# A minibinder against a DUF3293 domain-containing protein

The target is a DUF3293 domain-containing protein from a Planctomycetaceae bacterium, possibly just one domain of it.

Target sequence: MSRRFARPEPSTRPGDSERLEFRRVSDDRSEQLLEAYRATAYRADVGGTTVELRIGEPADDLSDRTGGQSGIAWAFISAANPGSEQLPQEVNLSRHQSLEAELAGRGFDVFSGWGVPDGDDWEPEVSLLVLGIERDDAVAIGRRFDQVAIVCGRTGGVAELVRCLAEAD

Starting binder, 66 residues: MITEEEFRRLVEEFLKRLEENRGKSEKELKEIFLEFAEEAGLKGSKYFWELYFEYKKFLDRYLRRR

Structure prediction before any mutation:
Amino acid sequence: MSRRFARPEPSTRPGDSERLEFRRVSDDRSEQLLEAYRATAYRADVGGTTVELRIGEPADDLSDRTGGQSGIAWAFISAANPGSEQLPQEVNLSRHQSLEAELAGRGFDVFSGWGVPDGDDWEPEVSLLVLGIERDDAVAIGRRFDQVAIVCGRTGGVAELVRCLAEAD
Amino acid sequence: MITEEEFRRLVEEFLKRLEENRGKSEKELKEIFLEFAEEAGLKGSKYFWELYFEYKKFLDRYLRRR
Repeated sequence: MSRRFARPEPSTRPGDSERLEFRRVSDDRSEQLLEAYRATAYRADVGGTTVELRIGEPADDLSDRTGGQSGIAWAFISAANPGSEQLPQEVNLSRHQSLEAELAGRGFDVFSGWGVPDGDDWEPEVSLLVLGIERDDAVAIGRRFDQVAIVCGRTGGVAELVRCLAEAD
Repeated sequence: MITEEEFRRLVEEFLKRLEENRGKSEKELKEIFLEFAEEAGLKGSKYFWELYFEYKKFLDRYLRRR
């Protein structure tokens, strides 16, 4: 028995928009995913040094590695586990290499990265740090690889979680 | 399950094997990585990715400078 709604607008078609069941199930899973993204360290090897990014925090390590220049757009993108559904490691490696080839083919500076969930026993999520990529381009790539969200920012600013896939569509 | 100490020894063995195959194509070196990861029982664990990161470091330092 579906429960009701907090925000649905009345339907213009009588009896058509009965239930928005998606809210109860979708909200819980979306909230868990968003919390997981925020509880993650995003690390990359840049010039022999590991930089670390966290959502909502300044990207100071990255700014130092770019000579202190502000305003350089960057993105941290994974091709692994599309739709946040676990896949075998070899499949995720093939996806990762496809992402790397596409970015390199476009001429971006690309660095090996990994997401590390907070906790005692973690498995890194293979990723790439991309410099010089504008947010809209990064989001389009994330959508192409079926990623729920990516992390974006500009040097001198803070890291932001950016959705790639539409939640309710 | 493999320990951190056992993994460090495997990394040393892996890197030695890559060095002995220096001059082979990137495709062939990737095949060596995948075979080693399977033989060492690293698939399905975090050590699969940690070995991959060591492999990428090798490629970045040695193969791409040839």

The site combines a helical face of the target (Q89, E90, N92, L93, H96, Q97, E100) with strand residues such as S112, W114 and V126 and a loop carrying D121, E123 and P124. The binder meets it with helix 2, helix 3 and the loop between them.

All structures and binding outcomes here come from computed models of the interface, not from measurement. Each mutant is built on, and compared with, the best design so far, called the parent sequence. Residues belong to the binder unless identified as the target's.

## Along the target helix

The first mutant combines K30E, K46V and F48D. K30 hydrogen-bonds to target Q97, K46 grazes the target loop, and F48 rests on target Q89. Computed binding falls sharply, and no reliable complex emerges. Two new carboxylates may suit this acidic site poorly, though no single edit can be blamed.

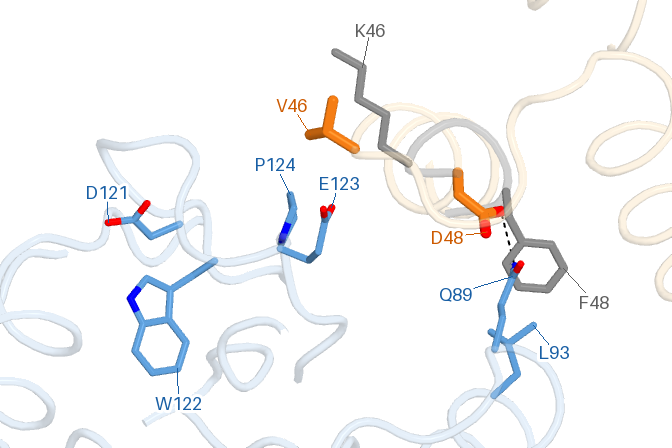
K46V and F48D near target Q89, L93 and D121 to P124, with old side chains gray, new ones orange and target residues blue. Only one of the repeated predictions is pictured each time, with dashes for its possible hydrogen bonds; the text follows the consensus of the predictions, so the two can differ.

L34K and K56R change a leucine that brushes target L93 and a lysine salt-bridged to target E100. The pair is computed to be strongly unfavorable, leaving the binder's placement uncertain. Arginine preserves the charge at 56, so the likelier culprit is the charge replacing hydrophobic L34.

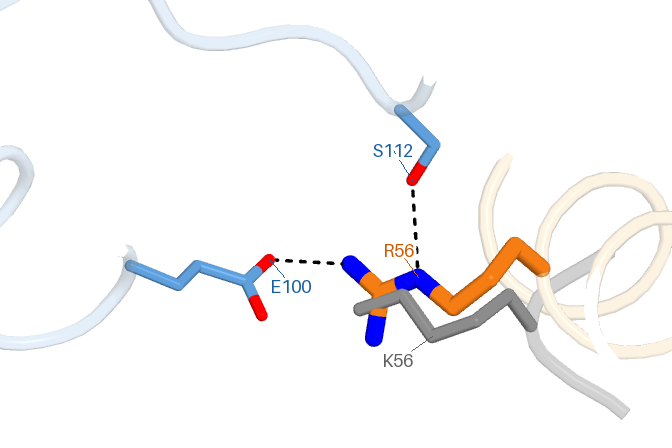
K56R beside target E100 and S112.

Y52M and F53N replace neighboring rings, Y52 lying against target L93 and H96, and F53 against target W114 and P124. The predicted loss is large. The model finds no dependable fit, perhaps because broad aromatic surfaces are needed to cover these residues.

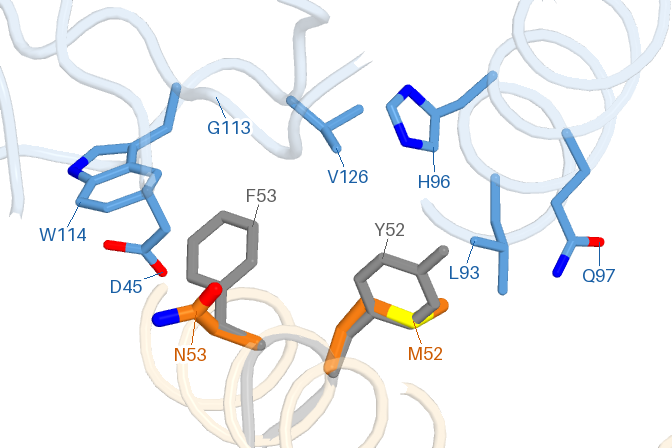
Y52M and F53N, overlaid on the parent's pose, near target L93, H96, W114 and V126.

The next mutant pairs E12K, at a helix 1 position without lasting target contact, with K56R at the bridge to target E100. It is predicted to bind more tightly and becomes the parent sequence. R56 keeps the bridge and K12 makes no steady contact, so the contacts leave the gain unexplained. Arginine may pair better with the carboxylate, or E12K may improve overall charge complementarity.

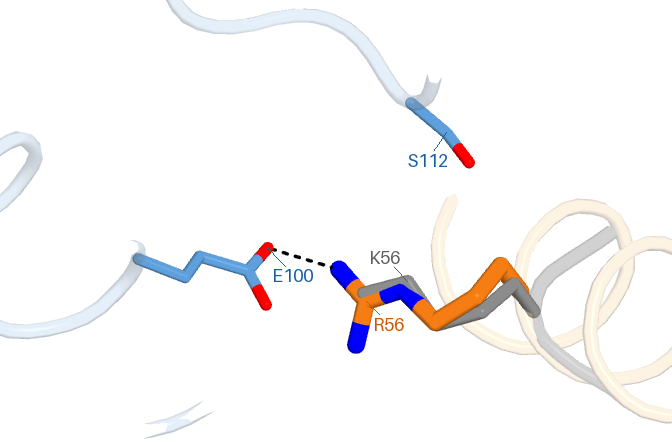
K56R with target E100 and S112.

## The binder loop and the start of helix 3

K30R, S45Y and W49T come together. K30 hydrogen-bonds to target Q97, and the S45 backbone to target Q89. W49 nestles among target Q89, N92, L93, P124 and V126 while touching and hydrogen-bonding to target E123. By the model, this mutant is far less likely to bind. Its placement is unresolved, plausibly because threonine cannot fill the space of the indole ring.

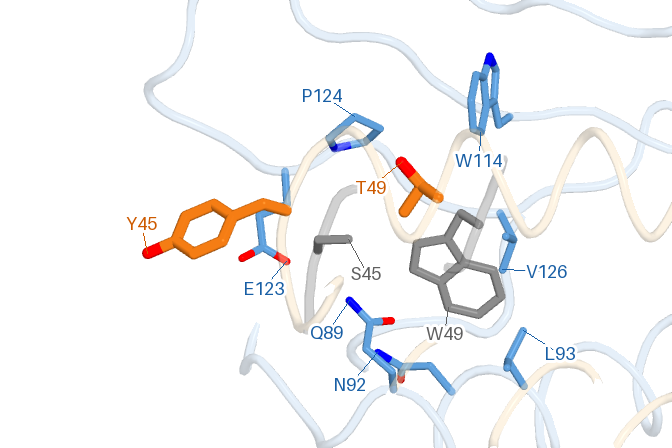
W49T and S45Y among target Q89, N92, L93, E123 and V126.

F48K and Y52M alter the ring on target Q89 and the ring on target L93, H96 and V126. Computed binding drops steeply, with no trustworthy arrangement. Both mutants containing Y52M also lose a second ring, which suggests that aromatic packing matters without showing which ring matters most.

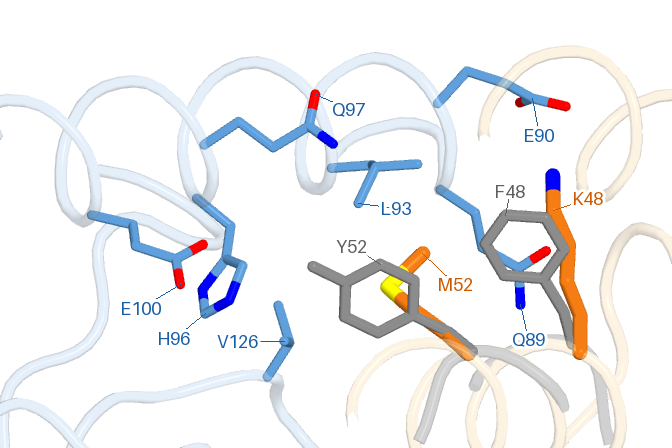
Y52M and F48K, overlaid on the parent's pose, near target Q89, L93, H96 and V126.

## Around target Q89 and E100

G44N changes a loop glycine whose backbone hydrogen-bonds to target Q89, while R56K restores lysine at the bridge to target E100. The result is a large predicted loss. K56 keeps the bridge, but positions 44 and 45 lose their bonds to target Q89, and W49 parts from target E123. New contacts from F33 to target L93 and F53 to target S112 do not compensate. Glycine probably permits a loop shape that asparagine disturbs.

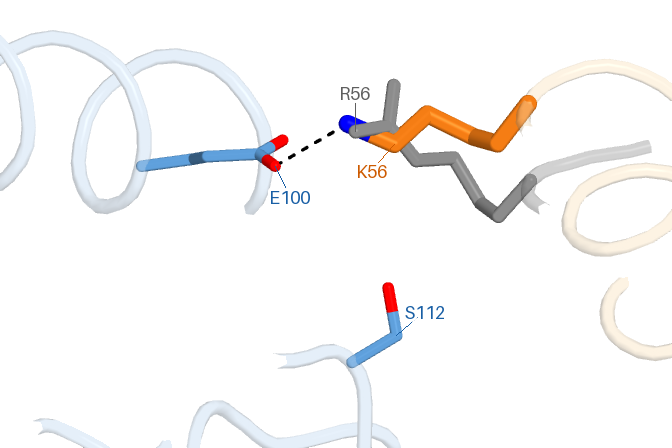
R56K beside target E100 and S112.

L34F, W49K and R56Y affect the light touch on target L93, the central tryptophan contacts and the bridge to target E100. The mutant is predicted to bind much more weakly. It docks differently: K49 reaches target W122 and the backbone of target P117, Y56 lies on target W114, P124 and V126, and F34 has no steady partner. Losing both indole and bridge may remove what fixes the original orientation.

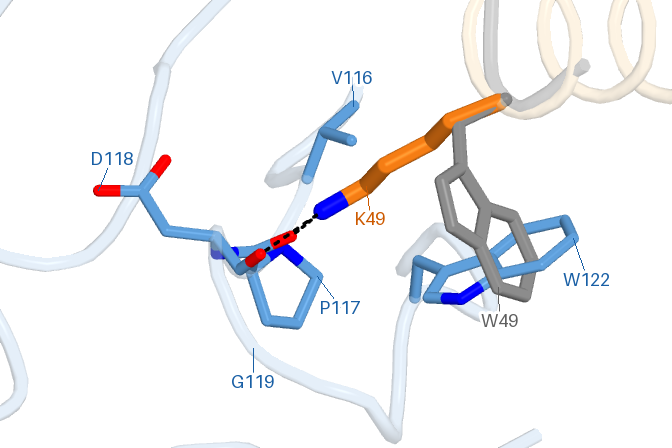
W49K near target P117 and W122, with the parent overlaid on the mutant's pose.

S45T and R56L edit the serine whose backbone bonds to target Q89 and the arginine paired with target E100. Together they are computed to be highly unfavorable. T45 retains its bond, whereas L56 merely skims target S112 and Y52 leaves target V126. The missing salt bridge is the likeliest cause.

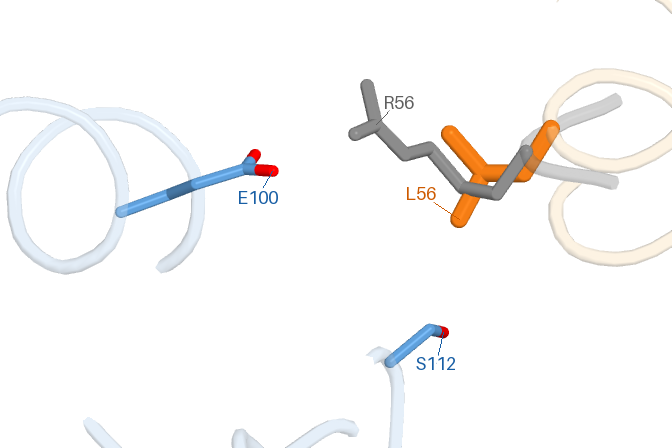
R56L beside target E100 and S112.

K43R, G44N and R56L involve, respectively, a salt bridge to target E90, a backbone bond to target Q89 and the bridge to target E100. Computed binding goes far down, and no convincing complex forms. G44N and R56L each appear in earlier losses, so little can be inferred about K43R.

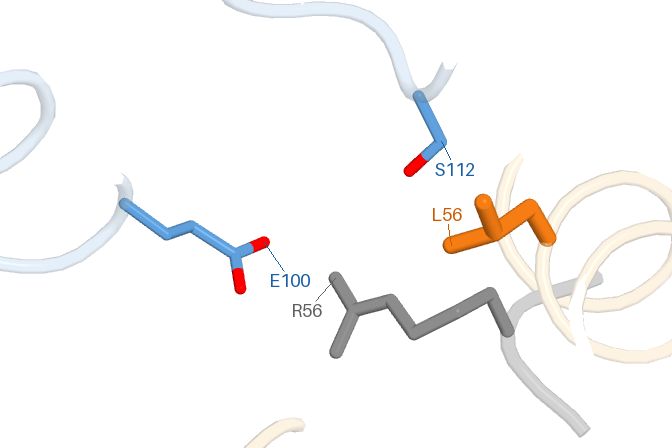
R56L with target E100 and S112.

## The aromatic face of helix 3

W49I replaces the tryptophan spanning the target's helix and loop, and R66Y changes the last residue, which has no steady target contact. Binding becomes much less likely, by the model, and the docking is uncertain. Isoleucine is hydrophobic but presumably lacks the reach and hydrogen-bond donor that position 49 needs.

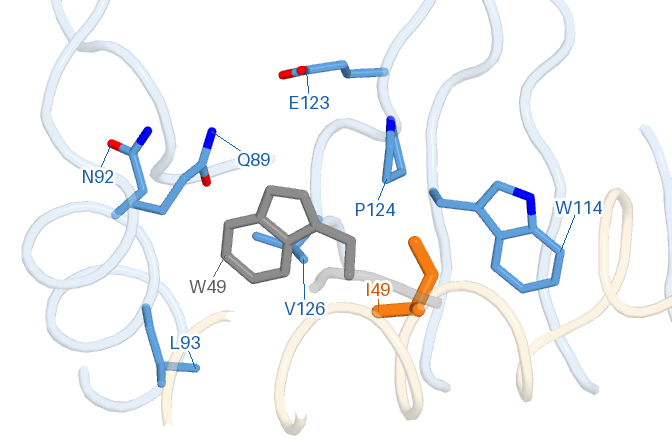
W49I among target Q89, N92, L93, E123, P124 and V126.

In the mutant with K27E, Y52W and D60A, only Y52 starts with steady partners: target L93, H96 and V126. Computed binding goes up, and all three edits enter the parent sequence. W52 lies on target L93 and H96 but not V126, while E27 and A60 remain without steady contacts. The larger ring may cover the helix better, although the other edits could contribute through charge or helix stability.

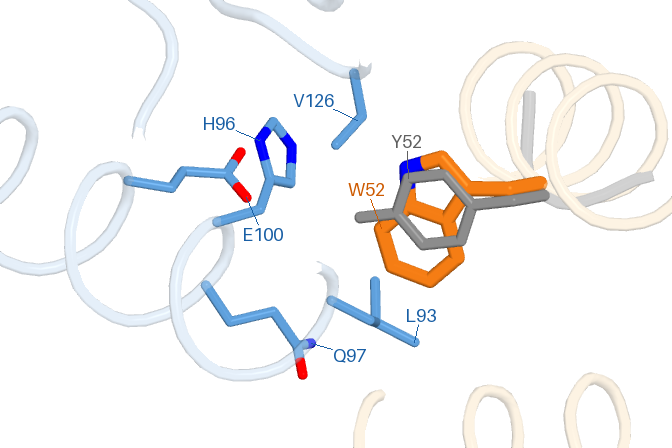
Y52W near target L93, H96, Q97 and V126.

S45T, at the backbone bond to target Q89, now accompanies W49Y, at the ring that hydrogen-bonds to target E123. A large loss is predicted. T45 keeps its bond, and Y49 touches target Q89, N92 and V126, hydrogen-bonding to target N92 but giving up target L93 and E123. F53 leaves target P124 and V126, despite new packing elsewhere. Even another aromatic residue seems unable to reproduce tryptophan's fit.

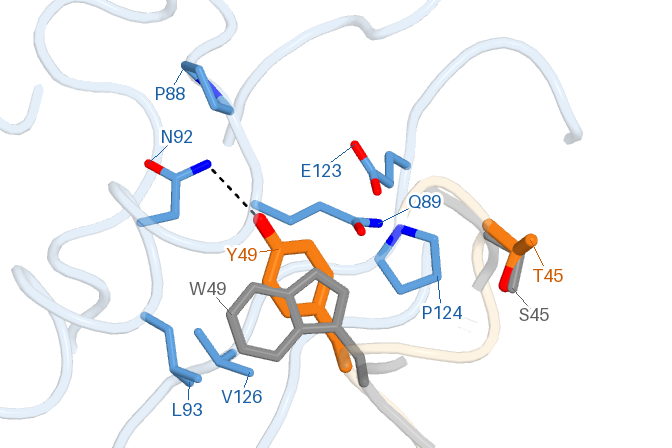
W49Y and S45T near target Q89, N92, L93, E123 and V126.

## The rim of the interface

K30V and S45T change residues that hydrogen-bond to target Q97 and Q89, respectively. The combination is computed to be favorable and joins the parent sequence. V30 rests against target Q97, T45 keeps the backbone bond, and F33 gains contact with target L93. Valine may let helix 2 settle more snugly, though neither edit is isolated. The earlier losses involving S45T thus probably arise from its companion edits.

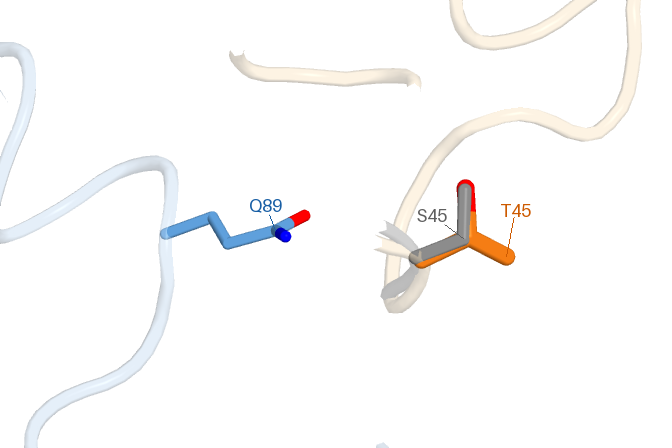
S45T beside target Q89.

K43E reverses the charge paired with target E90, and F53Y adds a hydroxyl to the ring on target W114, P124 and V126. Predicted binding is far weaker. E43 only brushes target Q89, Y53 has no lasting contact, and W49 loses target E123, although L34 and W52 gain contacts on the target helix. Charge repulsion and the cost of burying a hydroxyl could both contribute.

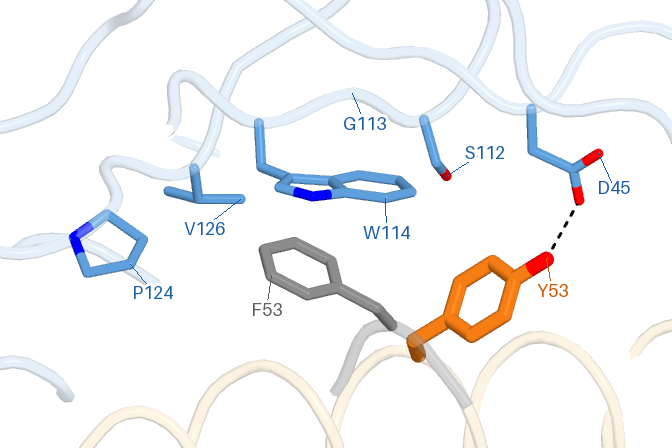
F53Y near target S112, W114, P124 and V126.

K46F and F48L replace a lysine now salt-bridged to target D121 and the ring on target Q89. This mutant suffers a large predicted loss and cannot be placed reliably. Removal of the charge pair, poorer cover of target Q89, or both may be responsible.

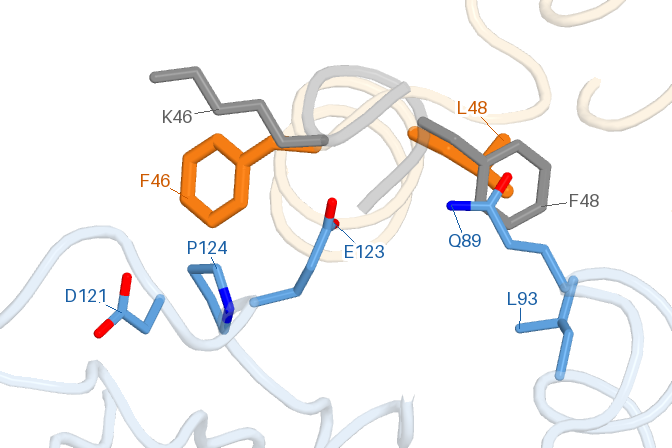
K46F and F48L near target Q89, L93, D121, E123 and P124.

## The whole interface

The best design carries E12K, K27E, K30V, S45T, Y52W, K56R and D60A. Its interface is modelled with confidence, and it is predicted to bind much more tightly than the start.

Final sequence: MITEEEFRRLVKEFLKRLEENRGKSEEELVEIFLEFAEEAGLKGTKYFWELWFEYRKFLARYLRRR

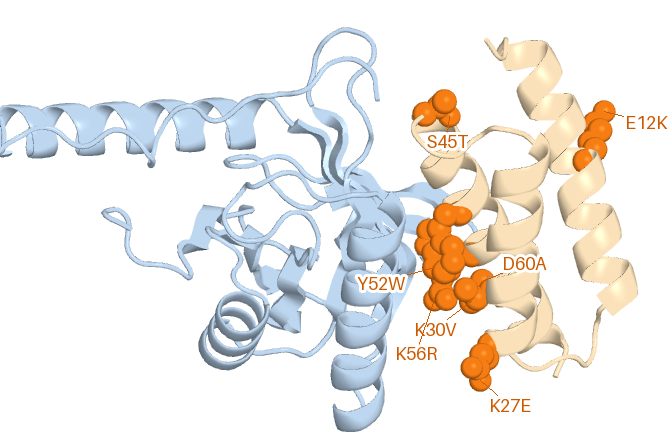
The final complex, with the target pale blue, the binder pale orange and side chains that differ from the start as orange spheres.

The predictions favor an aromatic face on helix 3: F48 on target Q89, W49 reaching from the target helix to target E123, W52 on target L93 and H96, and F53 on target W114, P124 and V126. Around it, they favor positive side chains, with K43, K46 and R56 meeting target E90, D121 and E100. G44 and serine or threonine at 45 offer backbone hydrogen bonds to target Q89, while V30 and F33 add nonpolar packing.

The predictions argue against replacing W49 or G44, stripping away rings, breaking the salt bridges or adding acidic residues at the interface. Because every mutant combines edits, these preferences for individual positions remain inferences.